Substitutions in a minibinder against a DUF547 protein

The target was a DUF547 domain-containing protein with this sequence: MAERGATDERATVGDRSDAAAEPAPVDAARGFLRAVRTDGDADAARRRLDALPPAALDALDAPERLSFWINVYNAATGDALLDDPTRLSDRRRFFGAPVVSVAGTDLSLDEIEHGILRSKWKYGLGYLPDPFPSAFVRRHRVAEPDPRIHFAVNCGAAACPAVFAYDPATVDERLDHAAETHLQSETVVADGTARVPRVMLWYRGDFGGTRGIREWLRRYGVIDAQAAPRVRYREYDWTPSLDPFRGRD

Its site combined a loop rich in aromatic and aliphatic side chains with an arginine-rich surface. The starting design was a 64-residue minibinder with two helices: MDDLSDDEILEIIDSLHAEAFGPIMKDLRDSDPNFSEEDKREEMREILSVFLKQVLDSFDDVFS

The two are predicted to dock like this:
């Protein structure tokens, strides 16, 4: 339908001419997330990701790679759970099964989150390296893991953070905002105790253990610079919550 | 890691969990001298219960 051609909604939204200067993978991942959030053509977006040349992934710089994999994670999660929310009932199967094809390789959410974004095992509380990385994971994982991604990836549960479309030029600022917003809204400080999001227990090593967790709370203004509360962990609400994937925040 | 037997994979997984235990315990012990031993034991209990669950889940994943 070339009609959108009389006026092109695409031309007035922005991103289309600026996108022409960015790497194809970055545009493809953002397009997948947009298609999922706007109930657009997610199948076409998936085919575009599958068709990416591996060399195009190799060429991504650090902010581009980080933005790409966060957006792919969130788009694939949203697409799968909007299709069938009951997938979240069998979490081990859902996160471990192939969910998206990128440059000809089938990937699970676990491989993207833990192999690519963290370079650490999903087990071991964040203290252990990935014991069995695939060749694809070793080739395309981020060079420097960034624990702020724990506040950027959404697994479909009520406890998960908001979904944003990440862009290389602003990914650092957006990750700080994501961490700040989530930690400020979800941490309960009372009676000398800070009850933090449970993700900080599952991945304690990523955050530097109890002392590191306090530094995160100070960095994002949850506690004063002099405060040293007991650290405890909130329960995780696994209730499916899919509104973040529907274009509303 | 390619072509590893189930026994070799199990040994790697077991060794990795043993390697994680020390750092977890050290981190808990060194966290803050101002807290009582009871506060530290309560934190330790929660952390170690989740660690044990992860150990069990990891074996299920490897051999499922």
């Amino acid at each position: 339908m070339a009609e959108r051609g009389a006026t092109d909604e695409r031309a007035t939204v922005g991103d289309r001419s600026d996108a022409a200067a960015e790497p194809a993978p970055v545009d493809a991942a953002r397009g997948f997330l947009r298609a999922v959030r706007t109930d657009g053509d997610a199948d076409a977006a998936r085919r575009r990701l599958d068709a990416l040349p591996p060399a195009a992934l190799d060429a991504l710089d650090a902010p581009e790679r980080l933005s790409f994999w966060i957006n792919v994670y969130n788009a694939a999660t949203g697409d799968a759970l909007l299709d069938d929310p009951t997938r979240l009932s069998d979490r081990r199967r859902f996160f471990g099964a192939p969910v998206v094809s990128v440059a000809g390789t089938d990937l699970s959410l676990d491989e993207i989150e833990h192999g690519i974004l963290r370079s650490k095992w999903k087990y071991g509380l964040g203290y252990l390296p990935d014991p069995f990385p695939s060749a694809f994971v070793r080739r395309h994982r981020v060079a420097e893991p960034d624990p702020r991604i724990h506040f950027a990836v959404n697994c479909g549960a009520a406890a998960c953070p908001a979904v944003f479309a990440y862009d290389p030029a602003t990914v650092d600022e957006r990750l700080d905002h994501a961490a700040e917003t989530h930690l400020q809204s979800e941490t309960v400080v009372a009676d000398g105790t800070a009850r933090v999001p449970r993700v900080m227990l599952w991945y304690r090593g990523d955050f530097g253990g109890t002392r590191g967790i306090r530094e995160w709370l100070r960095r994002y203004g949850v506690i004063d610079a002099q405060a040293a509360p007991r650290v405890r962990y909130r329960e995780y609400d696994w209730t499916p919550s899919l509104d973040p994937f529907r274009g509303r925040d | 890691m390619d072509d590893l037997s189930d026994d070799e994979i199990l040994e790697i997984i077991d060794s990795l969990h043993a390697e994680a235990f020390g750092p977890i315990m050290k981190d808990l012990r060194d966290s803050d001298p101002n807290f009582s031993e009871e506060d530290k034991r309560e934190e330790m209990r929660e952390i170690l219960s989740v660690f044990l669950k992860q150990v069990l889940d990891s074996f299920d994943d490897v051999f499922s």

The binder's first helix lay along the target loop from Trp121 to Phe132. Its second ran from target Arg230 and Arg232, past Leu201, to Tyr123 and Arg92. All structures and outcomes here were predicted by a model, and none was measured. Each mutant was built on and compared with the reference, meaning the best design so far.

A20M+I24A+D60P was predicted to weaken binding greatly. Binder Ala20 and Ile24 had rested against target Leu128 and Tyr127, respectively, but the mutant could not be placed reliably. Crowding by methionine, lost packing from isoleucine and helix disruption by proline were all possible causes.

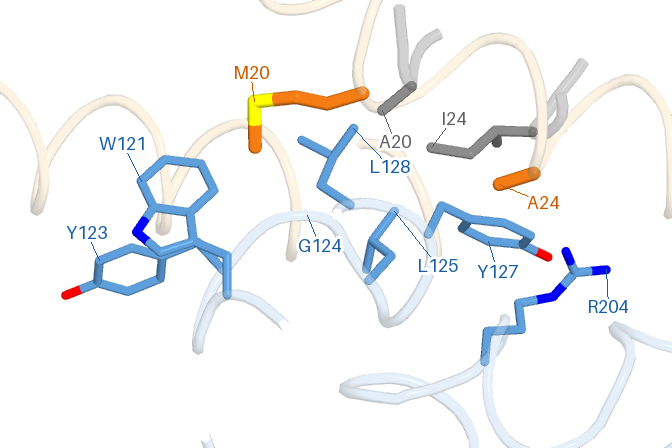
A20M and I24A near target Tyr127 and Leu128, with old side chains gray, new ones orange and target residues blue. Each close-up shows one of several predicted models, with close polar atoms joined by dashes; the text goes by what most predictions agree on, which may be fewer bonds.

L16V+D39E+D61S was predicted to diminish binding sharply, and its position on the target was uncertain. In the reference, binder Leu16 touched target Leu128 and Pro131, Asp39 paired with target Arg230, and Asp61 paired with target Arg92 and Lys122. Valine has less reach than leucine, and serine cannot form salt bridges, so either may have contributed.

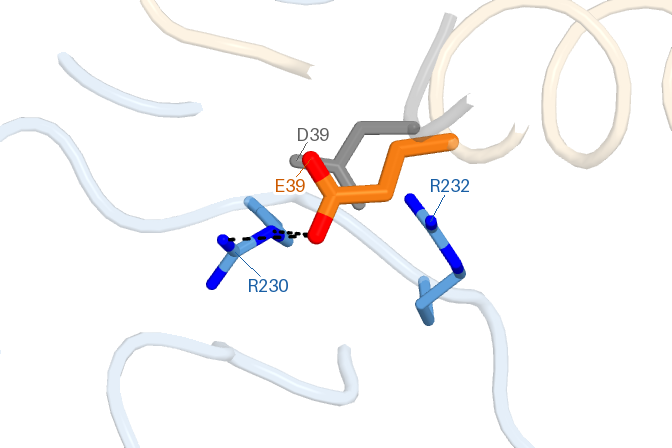
D39E beside target Arg230 and Arg232.

For A20H+P23K+D39E, the prediction was weaker binding. His20 and Lys23 added hydrogen bonds to the target backbone at Gly124 and Tyr127. Glu39 kept the salt bridge to target Arg230 but lost the backbone hydrogen bond to Arg232. Binder Ile47 and Phe51 also left target Leu201 and Leu125, suggesting that the new polar contacts did not repay the lost packing.

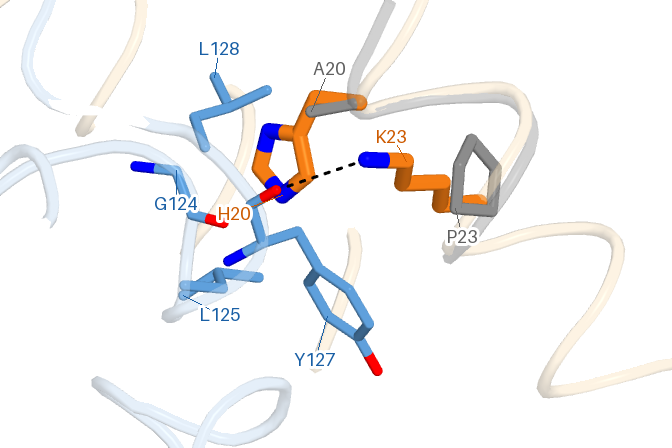
A20H and P23K with target Gly124, Leu125, Tyr127 and Leu128.

I12A+E43Q+D61M was predicted to weaken binding substantially. Ala12 touched target Trp121 instead of Phe132, which also lost binder Ile9 and Ile13. Gln43 gave up the hydrogen bond to target Thr210. Met61 still lay against target Tyr123, but lacked aspartate's hydrogen bond to it and the salt bridges to Arg92 and Lys122.

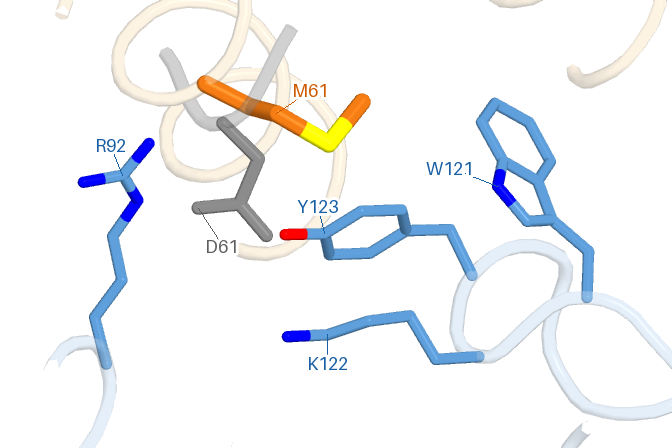
D61M among target Arg92, Lys122 and Tyr123.

Binding was predicted to diminish with D57N+D60G+D61E. Asn57 gained a hydrogen bond to target Arg92, while Gly60 made no lasting contact. Glu61 held target Lys122 and Tyr123, but lost Arg92 and approached the like-charged Asp110. Side-chain length therefore seemed to matter here as well as charge, although glycine may also have loosened the helix.

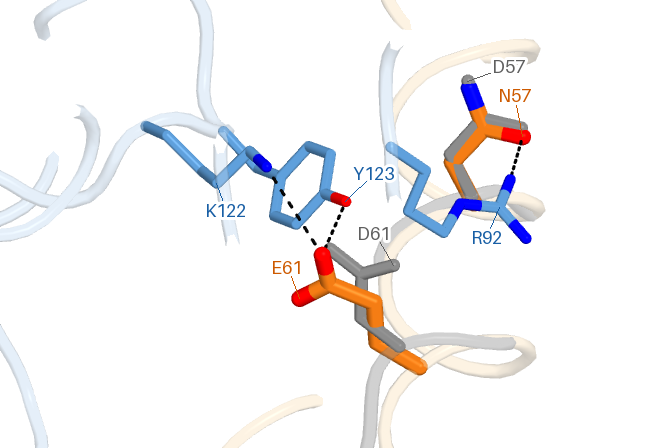
D61E and D57N with target Arg92, Lys122 and Tyr123.

M1S+I12F+E19Q left predicted binding essentially unchanged and was not kept. Binder position 1 stayed free of the target, and position 19 still only grazed target Leu128. The larger Phe12 reached target Pro131 as well as Phe132, but binder Ile9 lost Phe132, perhaps an even trade.

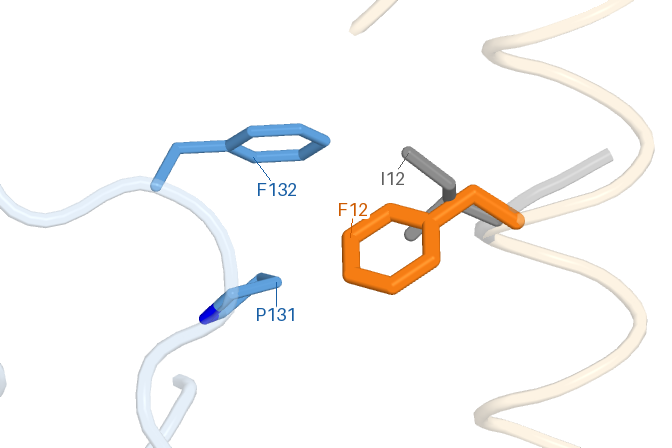
I12F beside target Pro131 and Phe132.

F35D+I47D+D61E was predicted to weaken binding severely, leaving no trustworthy arrangement to inspect. Binder Phe35 had leaned on target Pro229 and Arg230, and Ile47 on target Leu201 and Arg204. Burying a carboxylate is costly, so aspartate probably suited these packing positions poorly despite the nearby arginines.

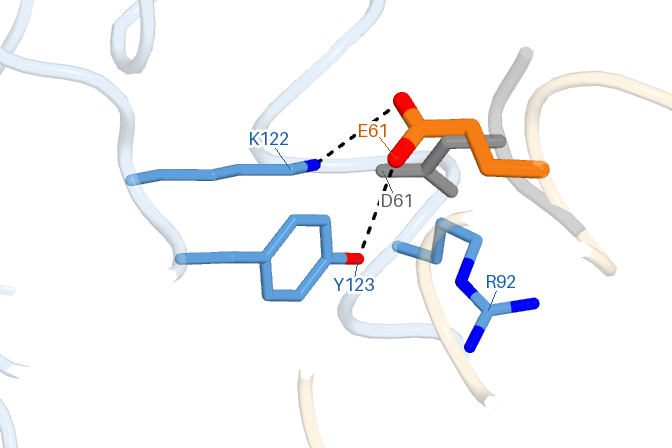
D61E near target Arg92, Lys122 and Tyr123.

With I13K+D27F+F35Y, predicted binding diminished greatly. Lys13 abandoned isoleucine's contacts with target Trp121 and Phe132. Phe27 touched target Thr210, but could not reproduce aspartate's hydrogen bond to Tyr127 or salt bridge to Arg204. Tyr35 gained a hydrogen bond to the backbone of target Val231, apparently too little compensation.

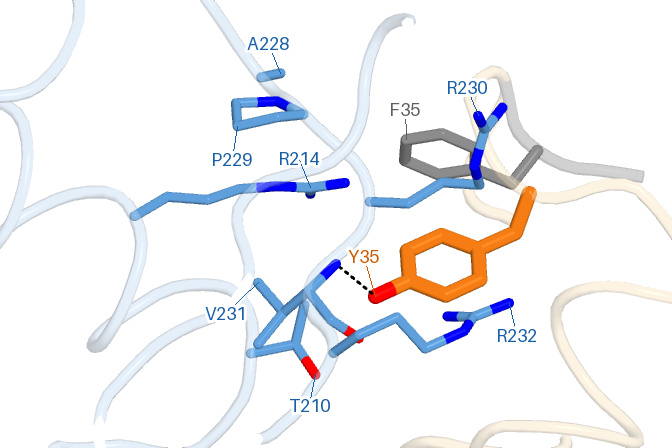
F35Y with target Thr210, Pro229, Arg230 and Val231.

L16M+D30Q+E43R was predicted to weaken binding markedly, and no dependable complex emerged. Binder Leu16 had nestled against the target loop, whereas Asp30 had only brushed target Arg211. Glu43 had hydrogen-bonded to target Thr210, and reversing its charge on an arginine-rich surface plausibly introduced repulsion.

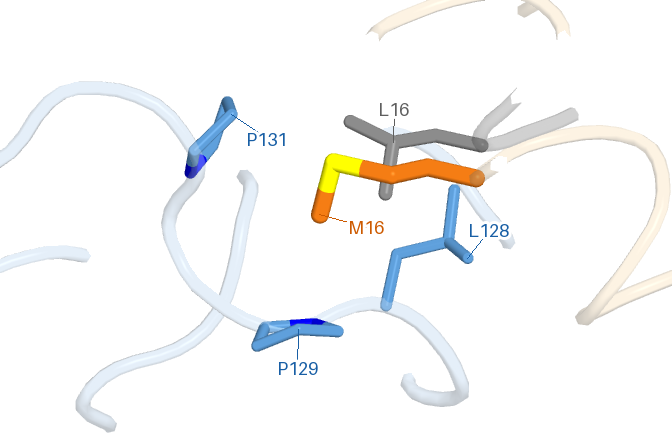
L16M near target Leu128, Pro129 and Pro131.

Much weaker binding was predicted for D27E+E46T+D61L. Glu27 retained the salt bridge to target Arg204. Thr46, however, lost glutamate's pairing with target Arg198 and scarcely reached Leu201 and Tyr233, while Leu61 kept none of aspartate's contacts. Removal of these acids seemed the likelier explanation.

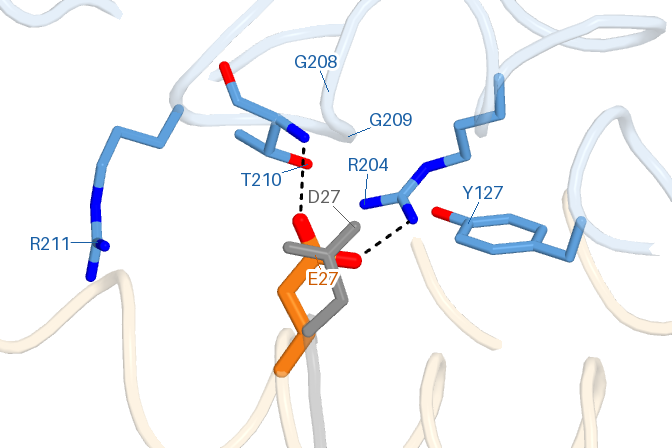
D27E with target Tyr127, Arg204 and Thr210.

S31G+E46L+S58G was predicted to diminish binding heavily. Gly31 lost serine's contacts with target Thr210 and Arg214, and Gly58 hardly reached Trp121 and Tyr123. Leu46 still met target Tyr233 but not Arg198 or Leu201, suggesting that a hydrophobic side chain could not replace glutamate's mix of reach and charge.

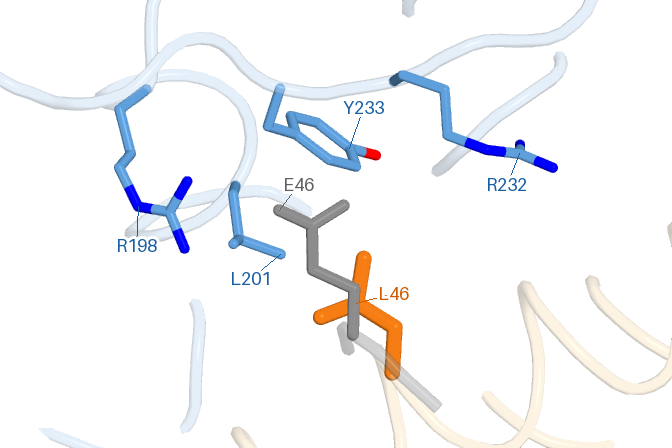
E46L among target Arg198, Leu201 and Tyr233.

I24Y+I47F+F51Y was predicted to weaken binding drastically, and the binder had no reliable placement. The original side chains had fitted against target Tyr127, Leu201 and Leu125, respectively. Each replacement was larger, so overcrowding was a reasonable but unconfirmed explanation.

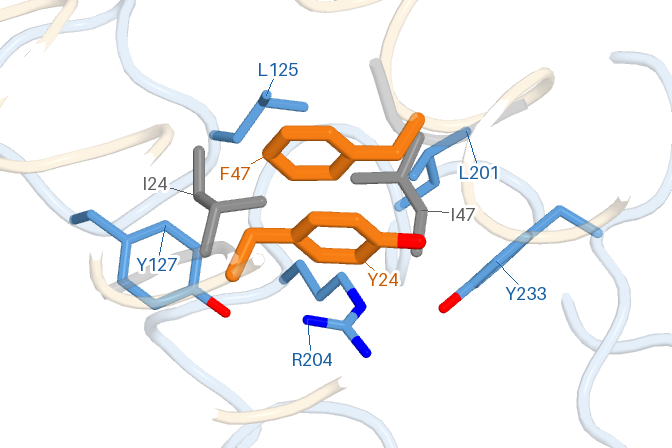
I47F and I24Y near target Leu125, Tyr127, Leu201 and Arg204.

I9K+D27E+D60E was predicted to strengthen binding and became the reference. Lys9 preserved contact with target Phe132, presumably through its hydrocarbon stem, and Glu27 kept the bonds to target Tyr127 and Arg204. Where Asp60 had only skimmed target Arg92, the longer Glu60 formed a salt bridge and a backbone hydrogen bond. Binder Val50 also gained target Leu125, and Gln54 bonded to the backbone of target Trp202. No substitution could be credited alone.

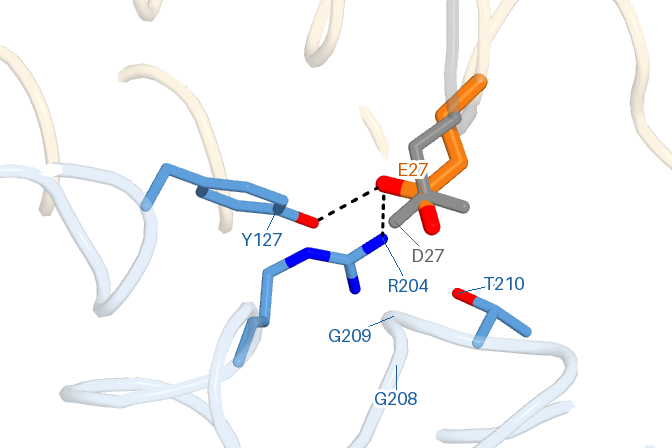
D27E beside target Tyr127 and Arg204.

S31G+I47V+D57E was predicted to boost binding further, and these substitutions were also carried forward. Binder Ser31 had no lasting contact in the reference, whereas the Gly31 backbone hydrogen-bonded to target Arg211. Val47 maintained packing against target Leu201 and Arg204, as Glu57 did against Tyr123. Binder Glu43 gained a salt bridge to Arg204, possibly because the smaller valine left room. Like D27E, S31G had earlier appeared in a much poorer mutant, a warning against judging a substitution by one combination.

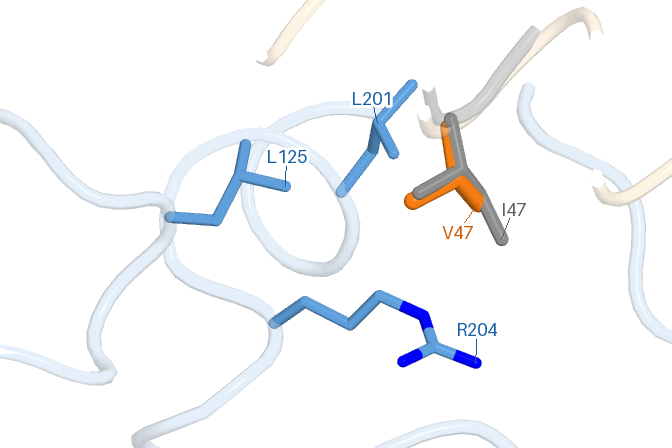
I47V with target Leu125, Leu201 and Arg204.

K9R+L16F+Q54R was predicted to diminish binding steeply. Arg9 still touched target Phe132, and Phe16 added Pro129 to leucine's contacts. Arg54 stayed against the target but lost glutamine's hydrogen bonds to the backbone of Gly124, Leu125 and Trp202. An amide both donates and accepts hydrogen bonds, and probably fitted here in a way arginine could not.

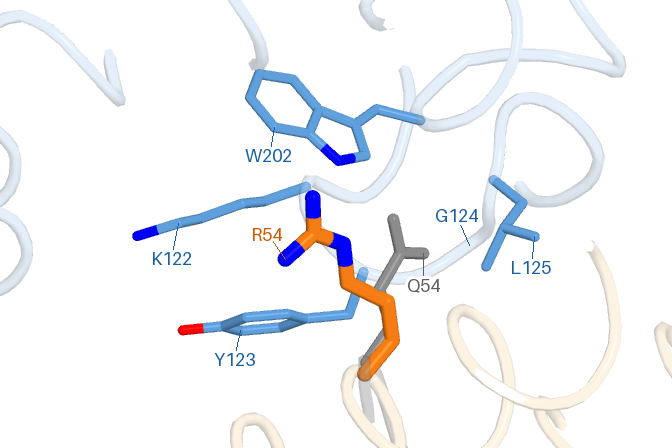
Q54R among target Tyr123, Gly124, Leu125 and Trp202.

For D32S+E43Q+V50I, binding was predicted to weaken greatly. Ser32 lost only marginal contacts. Gln43 exchanged its links to target Arg204 and Thr210 for a hydrogen bond to the Val231 backbone, and the bulkier Ile50 kept target Leu125 but lost Leu201. Both the missing charge and the altered packing may have contributed.

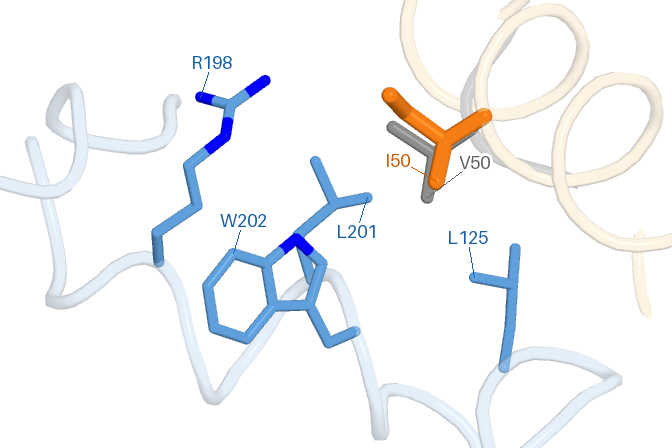
V50I with target Leu125, Arg198, Leu201 and Trp202.

The best design carried I9K+D27E+S31G+I47V+D57E+D60E and was predicted to bind far more strongly than the start, with a confidently modelled interface: MDDLSDDEKLEIIDSLHAEAFGPIMKELRDGDPNFSEEDKREEMREVLSVFLKQVLESFEDVFS

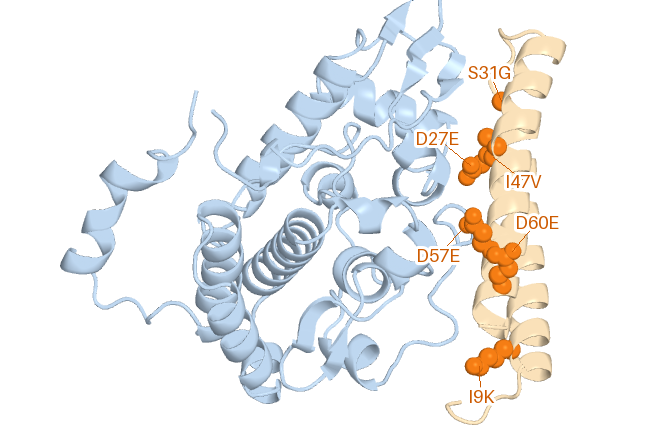
The final complex, with the target pale blue, the binder pale orange and side chains that differ from the start as orange spheres.

Because substitutions always came in groups, the preferences of single positions remained inferences. The predictions favored binder acids facing the target's arginines: Glu27 and Glu43 at Arg204, Asp39 at Arg230, Glu42 at Arg232, Glu46 at Arg198, and Glu60 and Asp61 at Arg92. Lengthening aspartate to glutamate featured in the gains at positions 27, 57 and 60, but only in losses at 39 and 61.

They also favored closely fitted hydrophobic side chains. Binder Ile12, Ile13, Leu16, Ala20, Ile24 and Phe51 covered the target's aromatic loop, Phe35 rested on target Pro229, and the compact Val47 and Val50 met target Leu201. Binder Gln54 supplied an amide for the target backbone. The predictions argued against removing the charge at binder positions 43, 46 or 61, adding bulk at 20, 47 or 50, and introducing charge at 13, 35, 47 or 54.